Substitutions in a minibinder against Salinisphaera ElaA

The starting design is a 65-residue helical minibinder that lies against the ElaA protein of Salinisphaera, making most of its contacts through its fourth helix and the rest through its third helix and C-terminal residue. All structures and binding effects described here are inferred by computation, not observed in experiments.

Target sequence: MSELCFRSHWLRDLSAIAFHEIVSLREAVFVVEQACVYQETDAQDLVARHVSLRIDDALAGYLRIVPGDIPAIGRVLIAPAFRGRGLGTDLMQAGLRETQRLYGDVAVRISAQAHLRAFYEGLGFTVASDVYLEDGIPHCAMQRAAGHFSRSVQT

Starting binder sequence: MREEFERLAREGDSEAAFRLLEKLPSEEAFAIARGLYYAARSEGDEELAKIARQGLKYLRDYFNQ

This is the structural model for those sequences.
Amino acid sequence: MSELCFRSHWLRDLSAIAFHEIVSLREAVFVVEQACVYQETDAQDLVARHVSLRIDDALAGYLRIVPGDIPAIGRVLIAPAFRGRGLGTDLMQAGLRETQRLYGDVAVRISAQAHLRAFYEGLGFTVASDVYLEDGIPHCAMQRAAGHFSRSVQT
Amino acid sequence: MREEFERLAREGDSEAAFRLLEKLPSEEAFAIARGLYYAARSEGDEELAKIARQGLKYLRDYFNQ
């Protein structure tokens, strides 16, 4: 019944209302829900590819792809009302497809909290750094290699 | 649940504390961790406030799955 609708745009091609929805959701999750006061929008928003998930026209999820030699996926979130449905996998897969569409068969990188390692390994990412602390929380860089399916080995 | 979360956090079992909150609906989990954050701040307990804030960030990514 409800279909997953993925949209992707450069900032210049987003309507003001669409970007307001994205920023409102990011603020609600990253600032308000987490009691974390900081400047949440940043200069990478100006150059990123913005990927949204809509279900019945409601904004259900979001991520951004920051260009570079190895494109980076970040700002990953599922809207509170849509949590618990396994949508994080669908959203990440959409981000990986959009990266491939934009840049071809390239590696993709993320910075992941260590406790989510298995989730991202299930999406083809592998650890690419030692564990480091960010705000006292263990993180690691993870990377999904170019040609992932041809390079699959037991992990 | 808040008292159990706080107890585990104070004992240095932050991972266990955060995993306890995984068992709750996200709204309740965030409310507990956020409530402890503000209570710790009002009491001047910076170490507990830091742990509670870490829990909020932990839950964000947990509930993105």

The binder's third helix sits beside the target's Glu33, Ala35 and Arg83. Its fourth runs from the target's Asp135 to Ile137 segment, past Gln34 and Gln113, to the loop containing Val76 and Ile78. Each trial is compared with the parent sequence, meaning the best design up to that point.

Trial 1. Changing leucine 56 to isoleucine is predicted to impair binding severely. The binder's Leu56, on the fourth helix, rests against the target's Gln34, whereas the variant has no reliable placement on the target. Isoleucine is just as hydrophobic but branches closer to the backbone, which may suit both the helix and this contact less well.

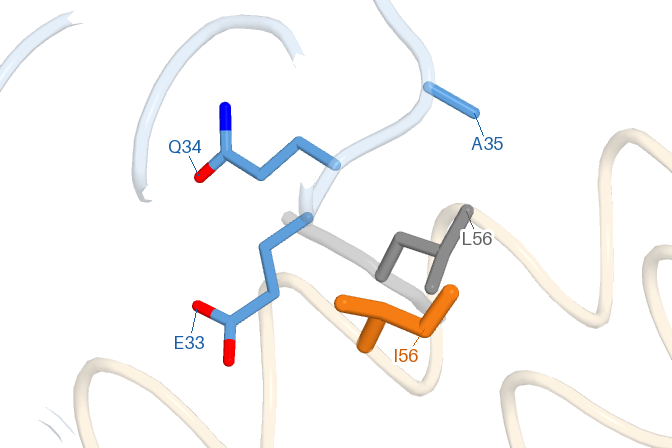
Leucine 56 to isoleucine near the target's Glu33, Gln34 and Ala35, with the old side chain in gray, the new one in orange and target residues in blue. Here and below, any dashes link polar atoms that lie close in one sampled model; the discussion ignores those that don't recur across predictions.

Trial 2. With glutamine 54 changed to phenylalanine, the design is much less likely to bind, by the model. The binder's Gln54 hydrogen bonds to the backbone of the target's Asp135 and lies against Gly136 and Ile137. The variant's position is uncertain, perhaps because a rigid ring is hard to accommodate so close to the target's backbone.

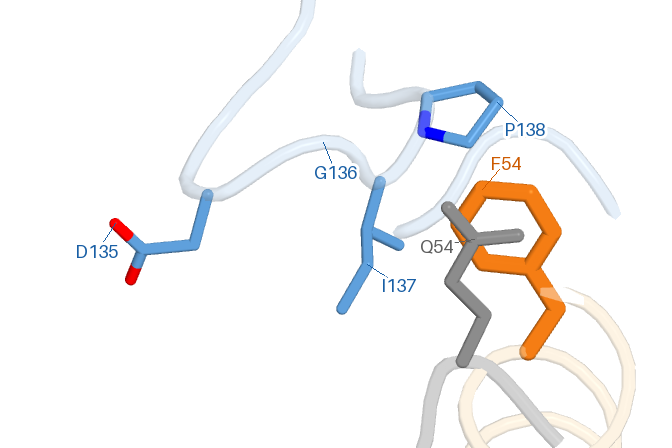
Glutamine 54 to phenylalanine beside the target's Asp135, Gly136 and Ile137.

Trial 3. Leucine 56 to methionine is predicted to impair binding greatly. No dependable arrangement replaces the one in which leucine meets the target's Gln34. Methionine is nonpolar and comfortable in helices, so leucine's particular shape seems to matter here.

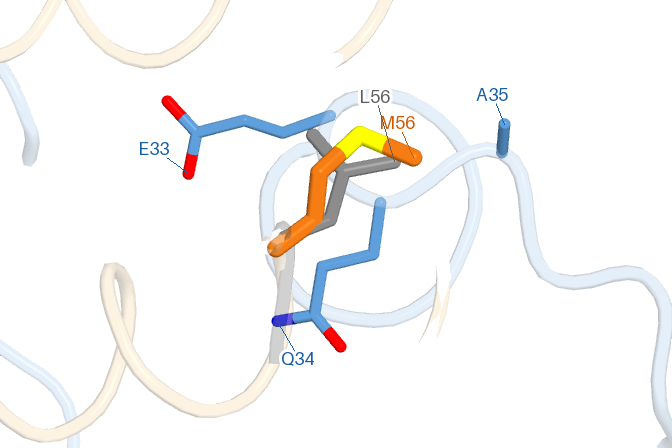
Leucine 56 to methionine, overlaid on the parent's pose, near the target's Glu33, Gln34 and Ala35.

Trial 4. Substituting arginine 60 to glutamine makes the design far less likely to bind, by the model. From the fourth helix, the binder's Arg60 extends across the target's Val29, Phe30 and Gln34. The variant cannot be placed with confidence, and a shorter, neutral side chain probably fails to cover that partly hydrophobic surface.

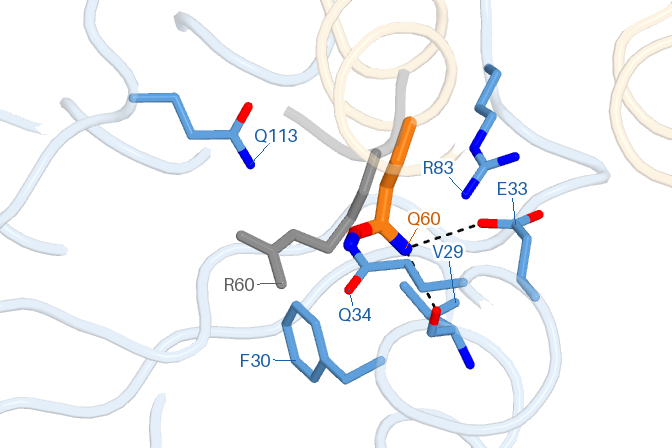
Arginine 60 to glutamine among the target's Val29, Phe30 and Gln34.

Trial 5. Glutamine 54 to methionine is predicted to improve binding. Methionine keeps the contacts with the target's Gly136 and Ile137 but gives up the hydrogen bond to Asp135. The bonds from the binder's Ser26 to the target's Arg83, and from the binder's Tyr58 backbone to the target's His115, also disappear. A flexible nonpolar chain may settle against Ile137 better than either an amide or a stiff ring. Met54 enters the parent sequence.

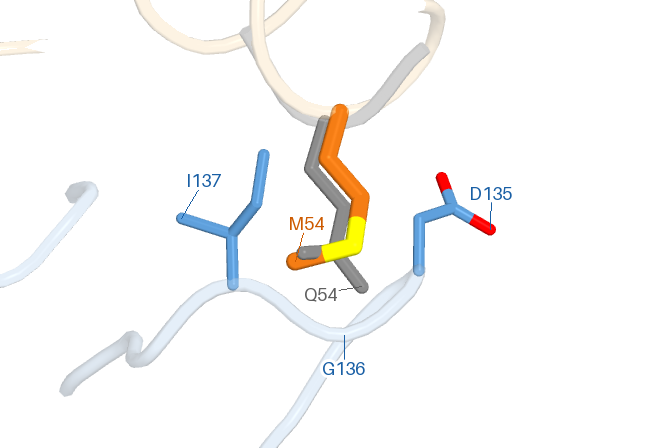
Glutamine 54 to methionine beside the target's Asp135, Gly136 and Ile137.

Trial 6. For arginine 34 to tyrosine, the model makes binding much less likely. The binder's Arg34, on the third helix, donates a hydrogen bond to the backbone of the target's Glu33. The variant finds no convincing position, possibly because tyrosine lacks the flexible reach and positive charge that suit a backbone carbonyl.

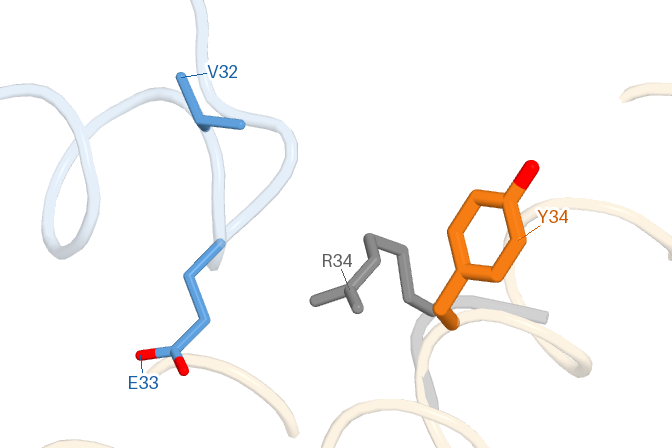
Arginine 34 to tyrosine, overlaid on the parent's pose, near the target's Val32 and Glu33.

Trial 7. Changing lysine 57 to glutamate is predicted to impair binding sharply. In the parent sequence, Lys57 forms salt bridges with the target's Glu134 and Asp135, leans against Ile137 and hydrogen bonds to Gln113 through its backbone. Reversing the charge presumably turns attraction to this acidic segment into repulsion, and no well-defined complex emerges.

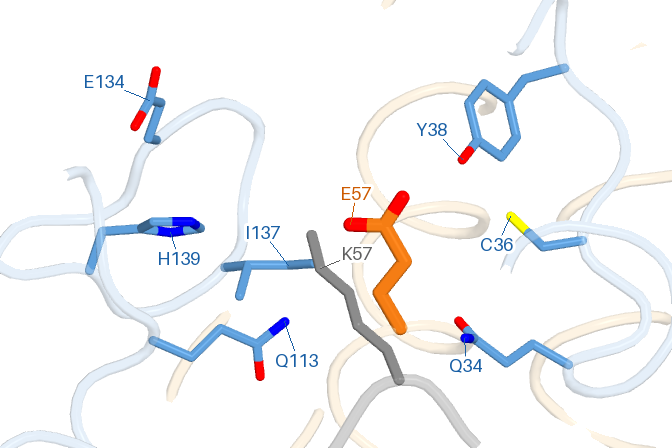
Lysine 57 to glutamate near the target's Gln113, Glu134 and Ile137.

Trial 8. The design carrying tyrosine 58 to histidine is far less likely to bind, by the model. The binder's Tyr58 lies against the target's His115, while the variant's placement is unresolved. A smaller, more polar ring may offer too little surface to that histidine.

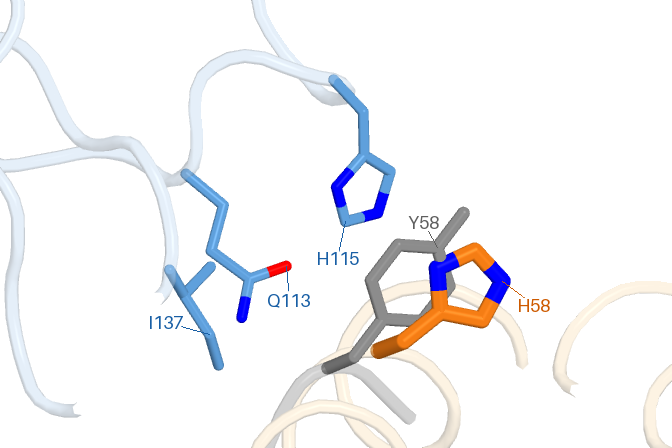
Tyrosine 58 to histidine near the target's Gln113, His115 and Ile137.

Trial 9. Aspartate 61 to glutamine is predicted to impair binding heavily. The binder's Asp61 hydrogen bonds to the target's Gln113 and touches Leu116. Glutamine can also hydrogen bond, yet the variant has no trustworthy position, suggesting that aspartate's short reach, its charge or both are needed.

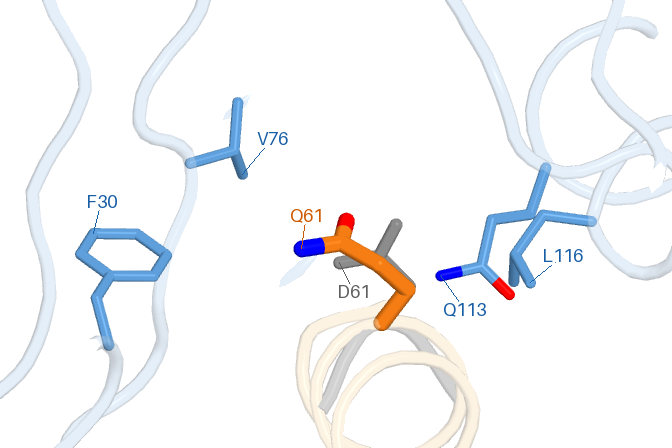
Aspartate 61 to glutamine, overlaid on the parent's pose, near the target's Gln113 and Leu116.

Trial 10. With leucine 56 changed to arginine, binding is much less likely, by the model. A long, charged side chain replaces the compact one beside the target's Gln34, and the complex is again poorly defined. Together with isoleucine and methionine, this points to a close steric requirement, either at the interface or within the binder's own fold.

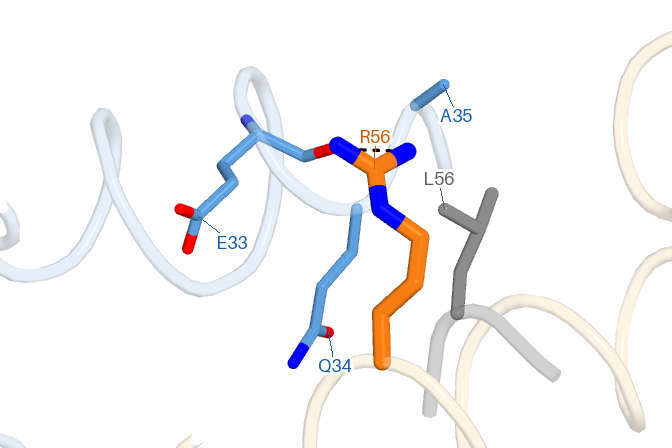
Leucine 56 to arginine near the target's Glu33, Gln34 and Ala35.

Trial 11. Changing tyrosine 37 to phenylalanine makes the design more likely to bind, by the model. Both rings reach from the binder's third helix to the target's Ala35, so the contacts alone do not explain the gain. Removing the hydroxyl may simply make a better match for alanine's methyl group. The parent sequence takes on Phe37.

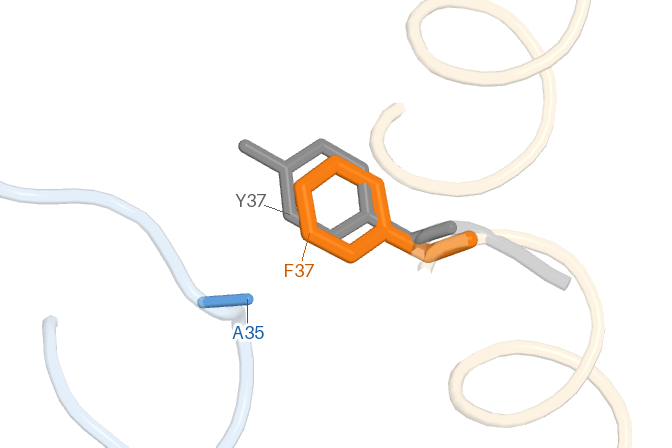
Tyrosine 37 to phenylalanine beside the target's Ala35.

Trial 12. Glutamine 65 to glutamate is predicted to impair binding badly. The binder's terminal Gln65 rests against the target's Leu116 and Phe119, but the variant cannot be positioned reliably. Since the two side chains are nearly the same shape, the likely problem is added negative charge beside this hydrophobic patch.

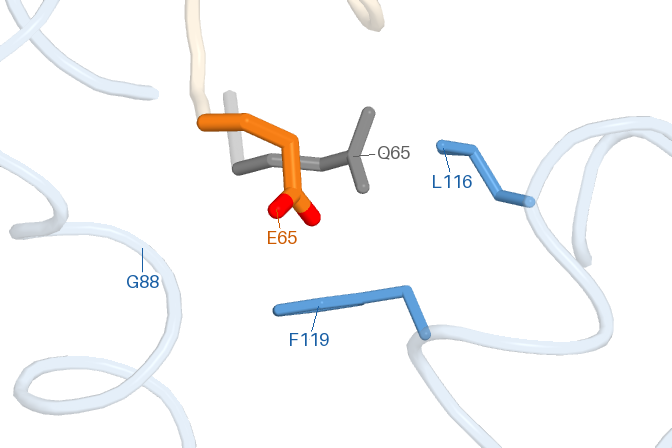
Glutamine 65 to glutamate near the target's Gly88, Leu116 and Phe119.

Trial 13. Substituting tyrosine 38 to aspartate is predicted to improve binding. The binder's Tyr38, on the third helix, only grazes the target's Ala35, and aspartate makes no persistent contact at all. The interface therefore offers no direct explanation, though trading a peripheral ring for a small polar group may benefit the binder itself. Asp38 joins Met54 and Phe37 in the parent sequence.

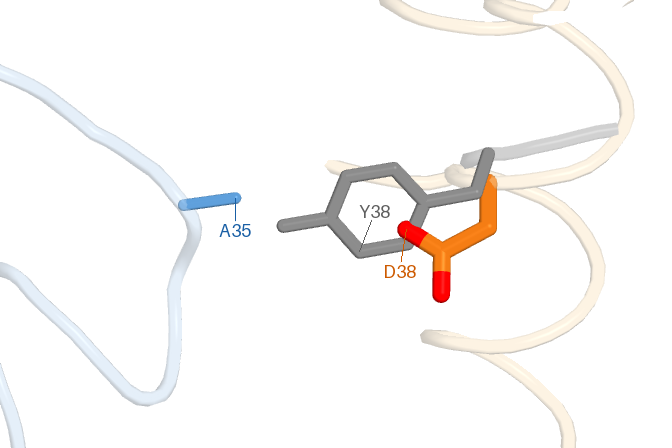
Tyrosine 38 to aspartate near the target's Ala35.

Trial 14. By the model, phenylalanine 30 to tryptophan leaves the design far less likely to bind. Tryptophan touches the target's Glu33 and Arg83 just as the binder's Phe30 does, but the binder's Ser26 loses its contact with Arg83. The larger ring may crowd this end of the third helix.

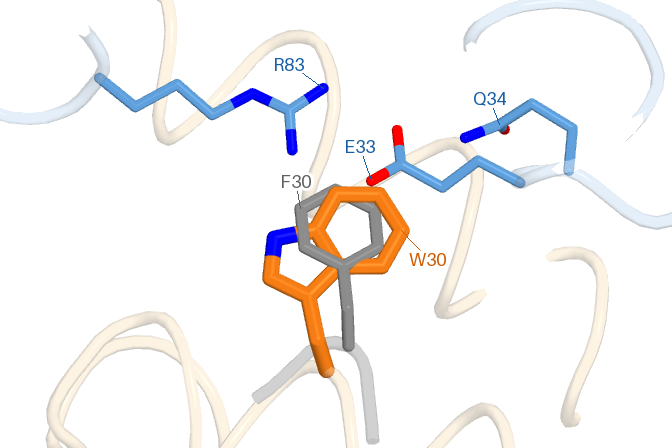
Phenylalanine 30 to tryptophan near the target's Glu33, Gln34 and Arg83.

Trial 15. Glutamine 65 to lysine is predicted to leave binding about the same. Lysine preserves the contacts with the target's Leu116 and Phe119, presumably through its aliphatic stem. The position thus appears to tolerate a positive charge far better than a negative one. The parent sequence keeps Gln65.

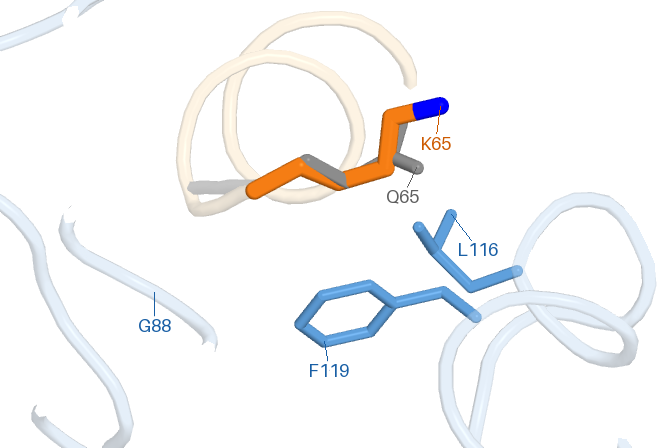
Glutamine 65 to lysine near the target's Gly88, Leu116 and Phe119.

Trial 16. Changing phenylalanine 30 to tyrosine is predicted to impair binding markedly. The ring stays against the target's Glu33 and Arg83 and even adds a hydrogen bond to Arg83, so the contacts do not account for the loss. As with tryptophan, extra bulk or a polar group on the ring may be unwelcome.

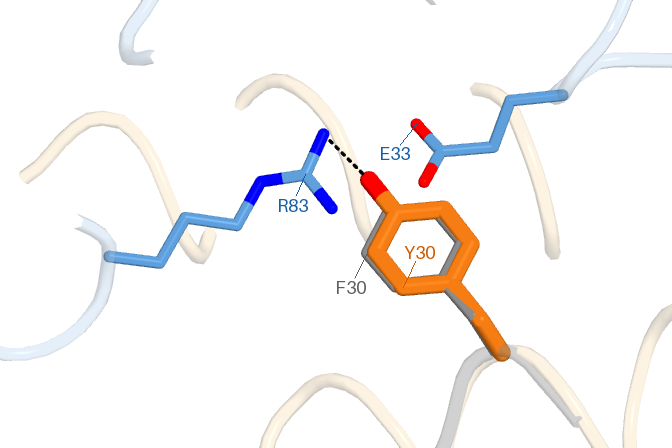
Phenylalanine 30 to tyrosine beside the target's Glu33 and Arg83.

Trial 17. The asparagine 64 to histidine variant is much less likely to bind, by the model. Histidine still touches the target's Leu77 and Ile78, rests against Val76 and keeps a main-chain hydrogen bond with Gly88, but it loses asparagine's hydrogen bonds to the backbone of Val76 and Ile78. Elsewhere, the binder's Phe63 gains a main-chain bond with the target's Gly84, while the binder's Lys57 loses close contact with the target's Cys36 and Asp135. The small amide probably matches this loop's backbone in a way the ring cannot.

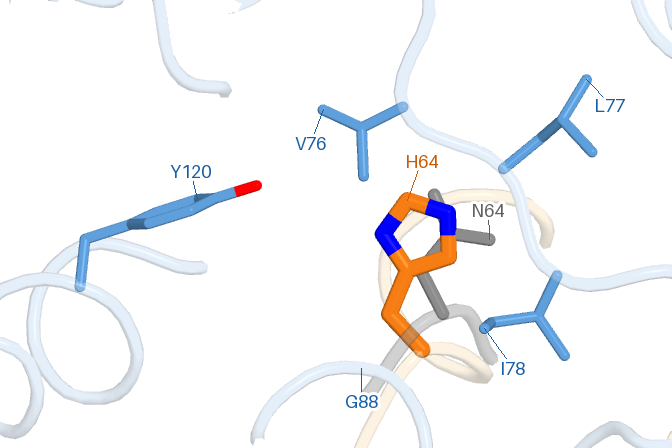
Asparagine 64 to histidine near the target's Val76, Leu77, Ile78 and Gly88.

Trial 18. Arginine 60 to lysine is predicted to impair binding greatly. Lysine retains the charge and still meets the target's Val29, Phe30 and Gln34, leaving no obvious missing contact. Since glutamine also fares poorly, arginine's length and broad, flat guanidinium group may be what this surface requires.

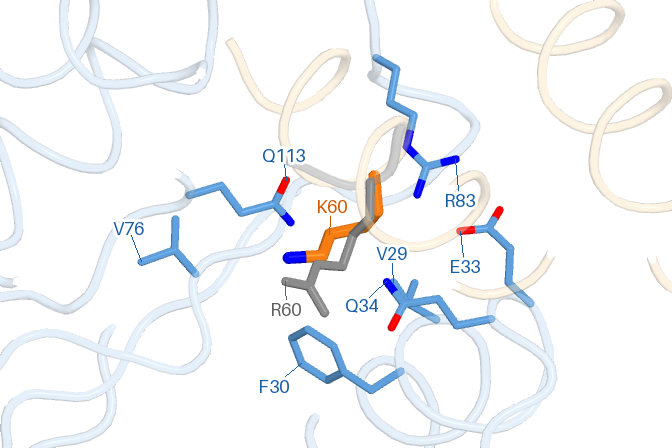
Arginine 60 to lysine among the target's Val29, Phe30 and Gln34.

Trial 19. With phenylalanine 30 changed to methionine, the design is about as likely to bind as before, by the model. Methionine keeps the contact with the target's Glu33 but not Arg83, and the binder's Tyr58 regains its backbone hydrogen bond to the target's His115. A nonpolar side chain no larger than phenylalanine seems sufficient. The parent sequence retains Phe30.

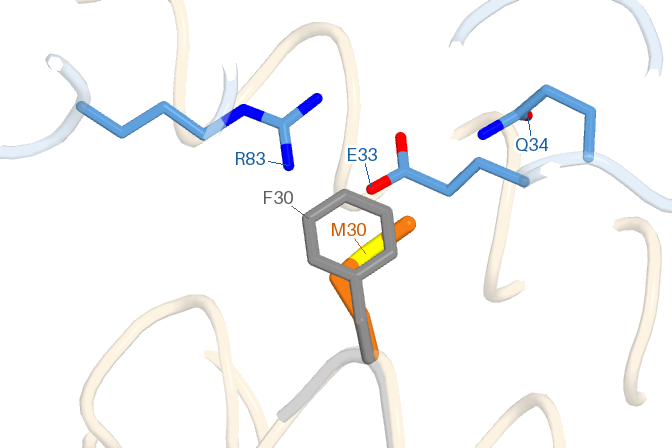
Phenylalanine 30 to methionine near the target's Glu33, Gln34 and Arg83.

The best design overall comes from trial 13 and combines glutamine 54 to methionine, tyrosine 37 to phenylalanine and tyrosine 38 to aspartate. By the model, it is far more likely to bind than the starting design, and its interface is predicted with confidence.

Final binder sequence: MREEFERLAREGDSEAAFRLLEKLPSEEAFAIARGLFDAARSEGDEELAKIARMGLKYLRDYFNQ

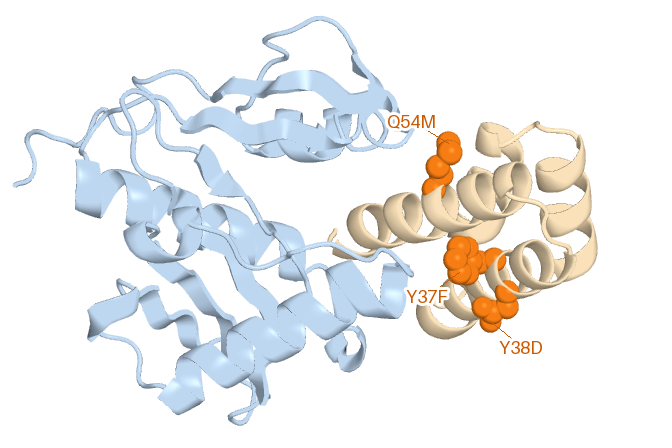
The whole final complex, with the target in pale blue, the binder in pale orange and the side chains that differ from the start as orange spheres.

For this target, the predictions favor a fourth helix with closely specified side chains. The binder's Leu56 and Arg60 cover the target surface around Gln34, and even conservative replacements fare poorly. Lys57 supplies positive charge to the target's Asp135, Tyr58 offers a broad ring to His115, Asp61 provides a short acceptor for Gln113, and Asn64 fits an amide to the backbone of Val76 and Ile78. At binder position 54, flexible, nonpolar methionine is preferred against the target's Gly136 and Ile137.

On the third helix, the predictions favor phenylalanine or methionine at position 30, arginine at 34 to reach the target's backbone, now at Val32, and phenylalanine at 37 against the target's Ala35. Aspartate is preferred to tyrosine at the peripheral position 38. They argue against negative side chains at binder positions 57 and 65, aromatic rings at 34, 54 and 64, and larger or more polar rings at 30. An added hydrogen bond is no guarantee of better predicted binding here, where the fit of each side chain appears to matter more.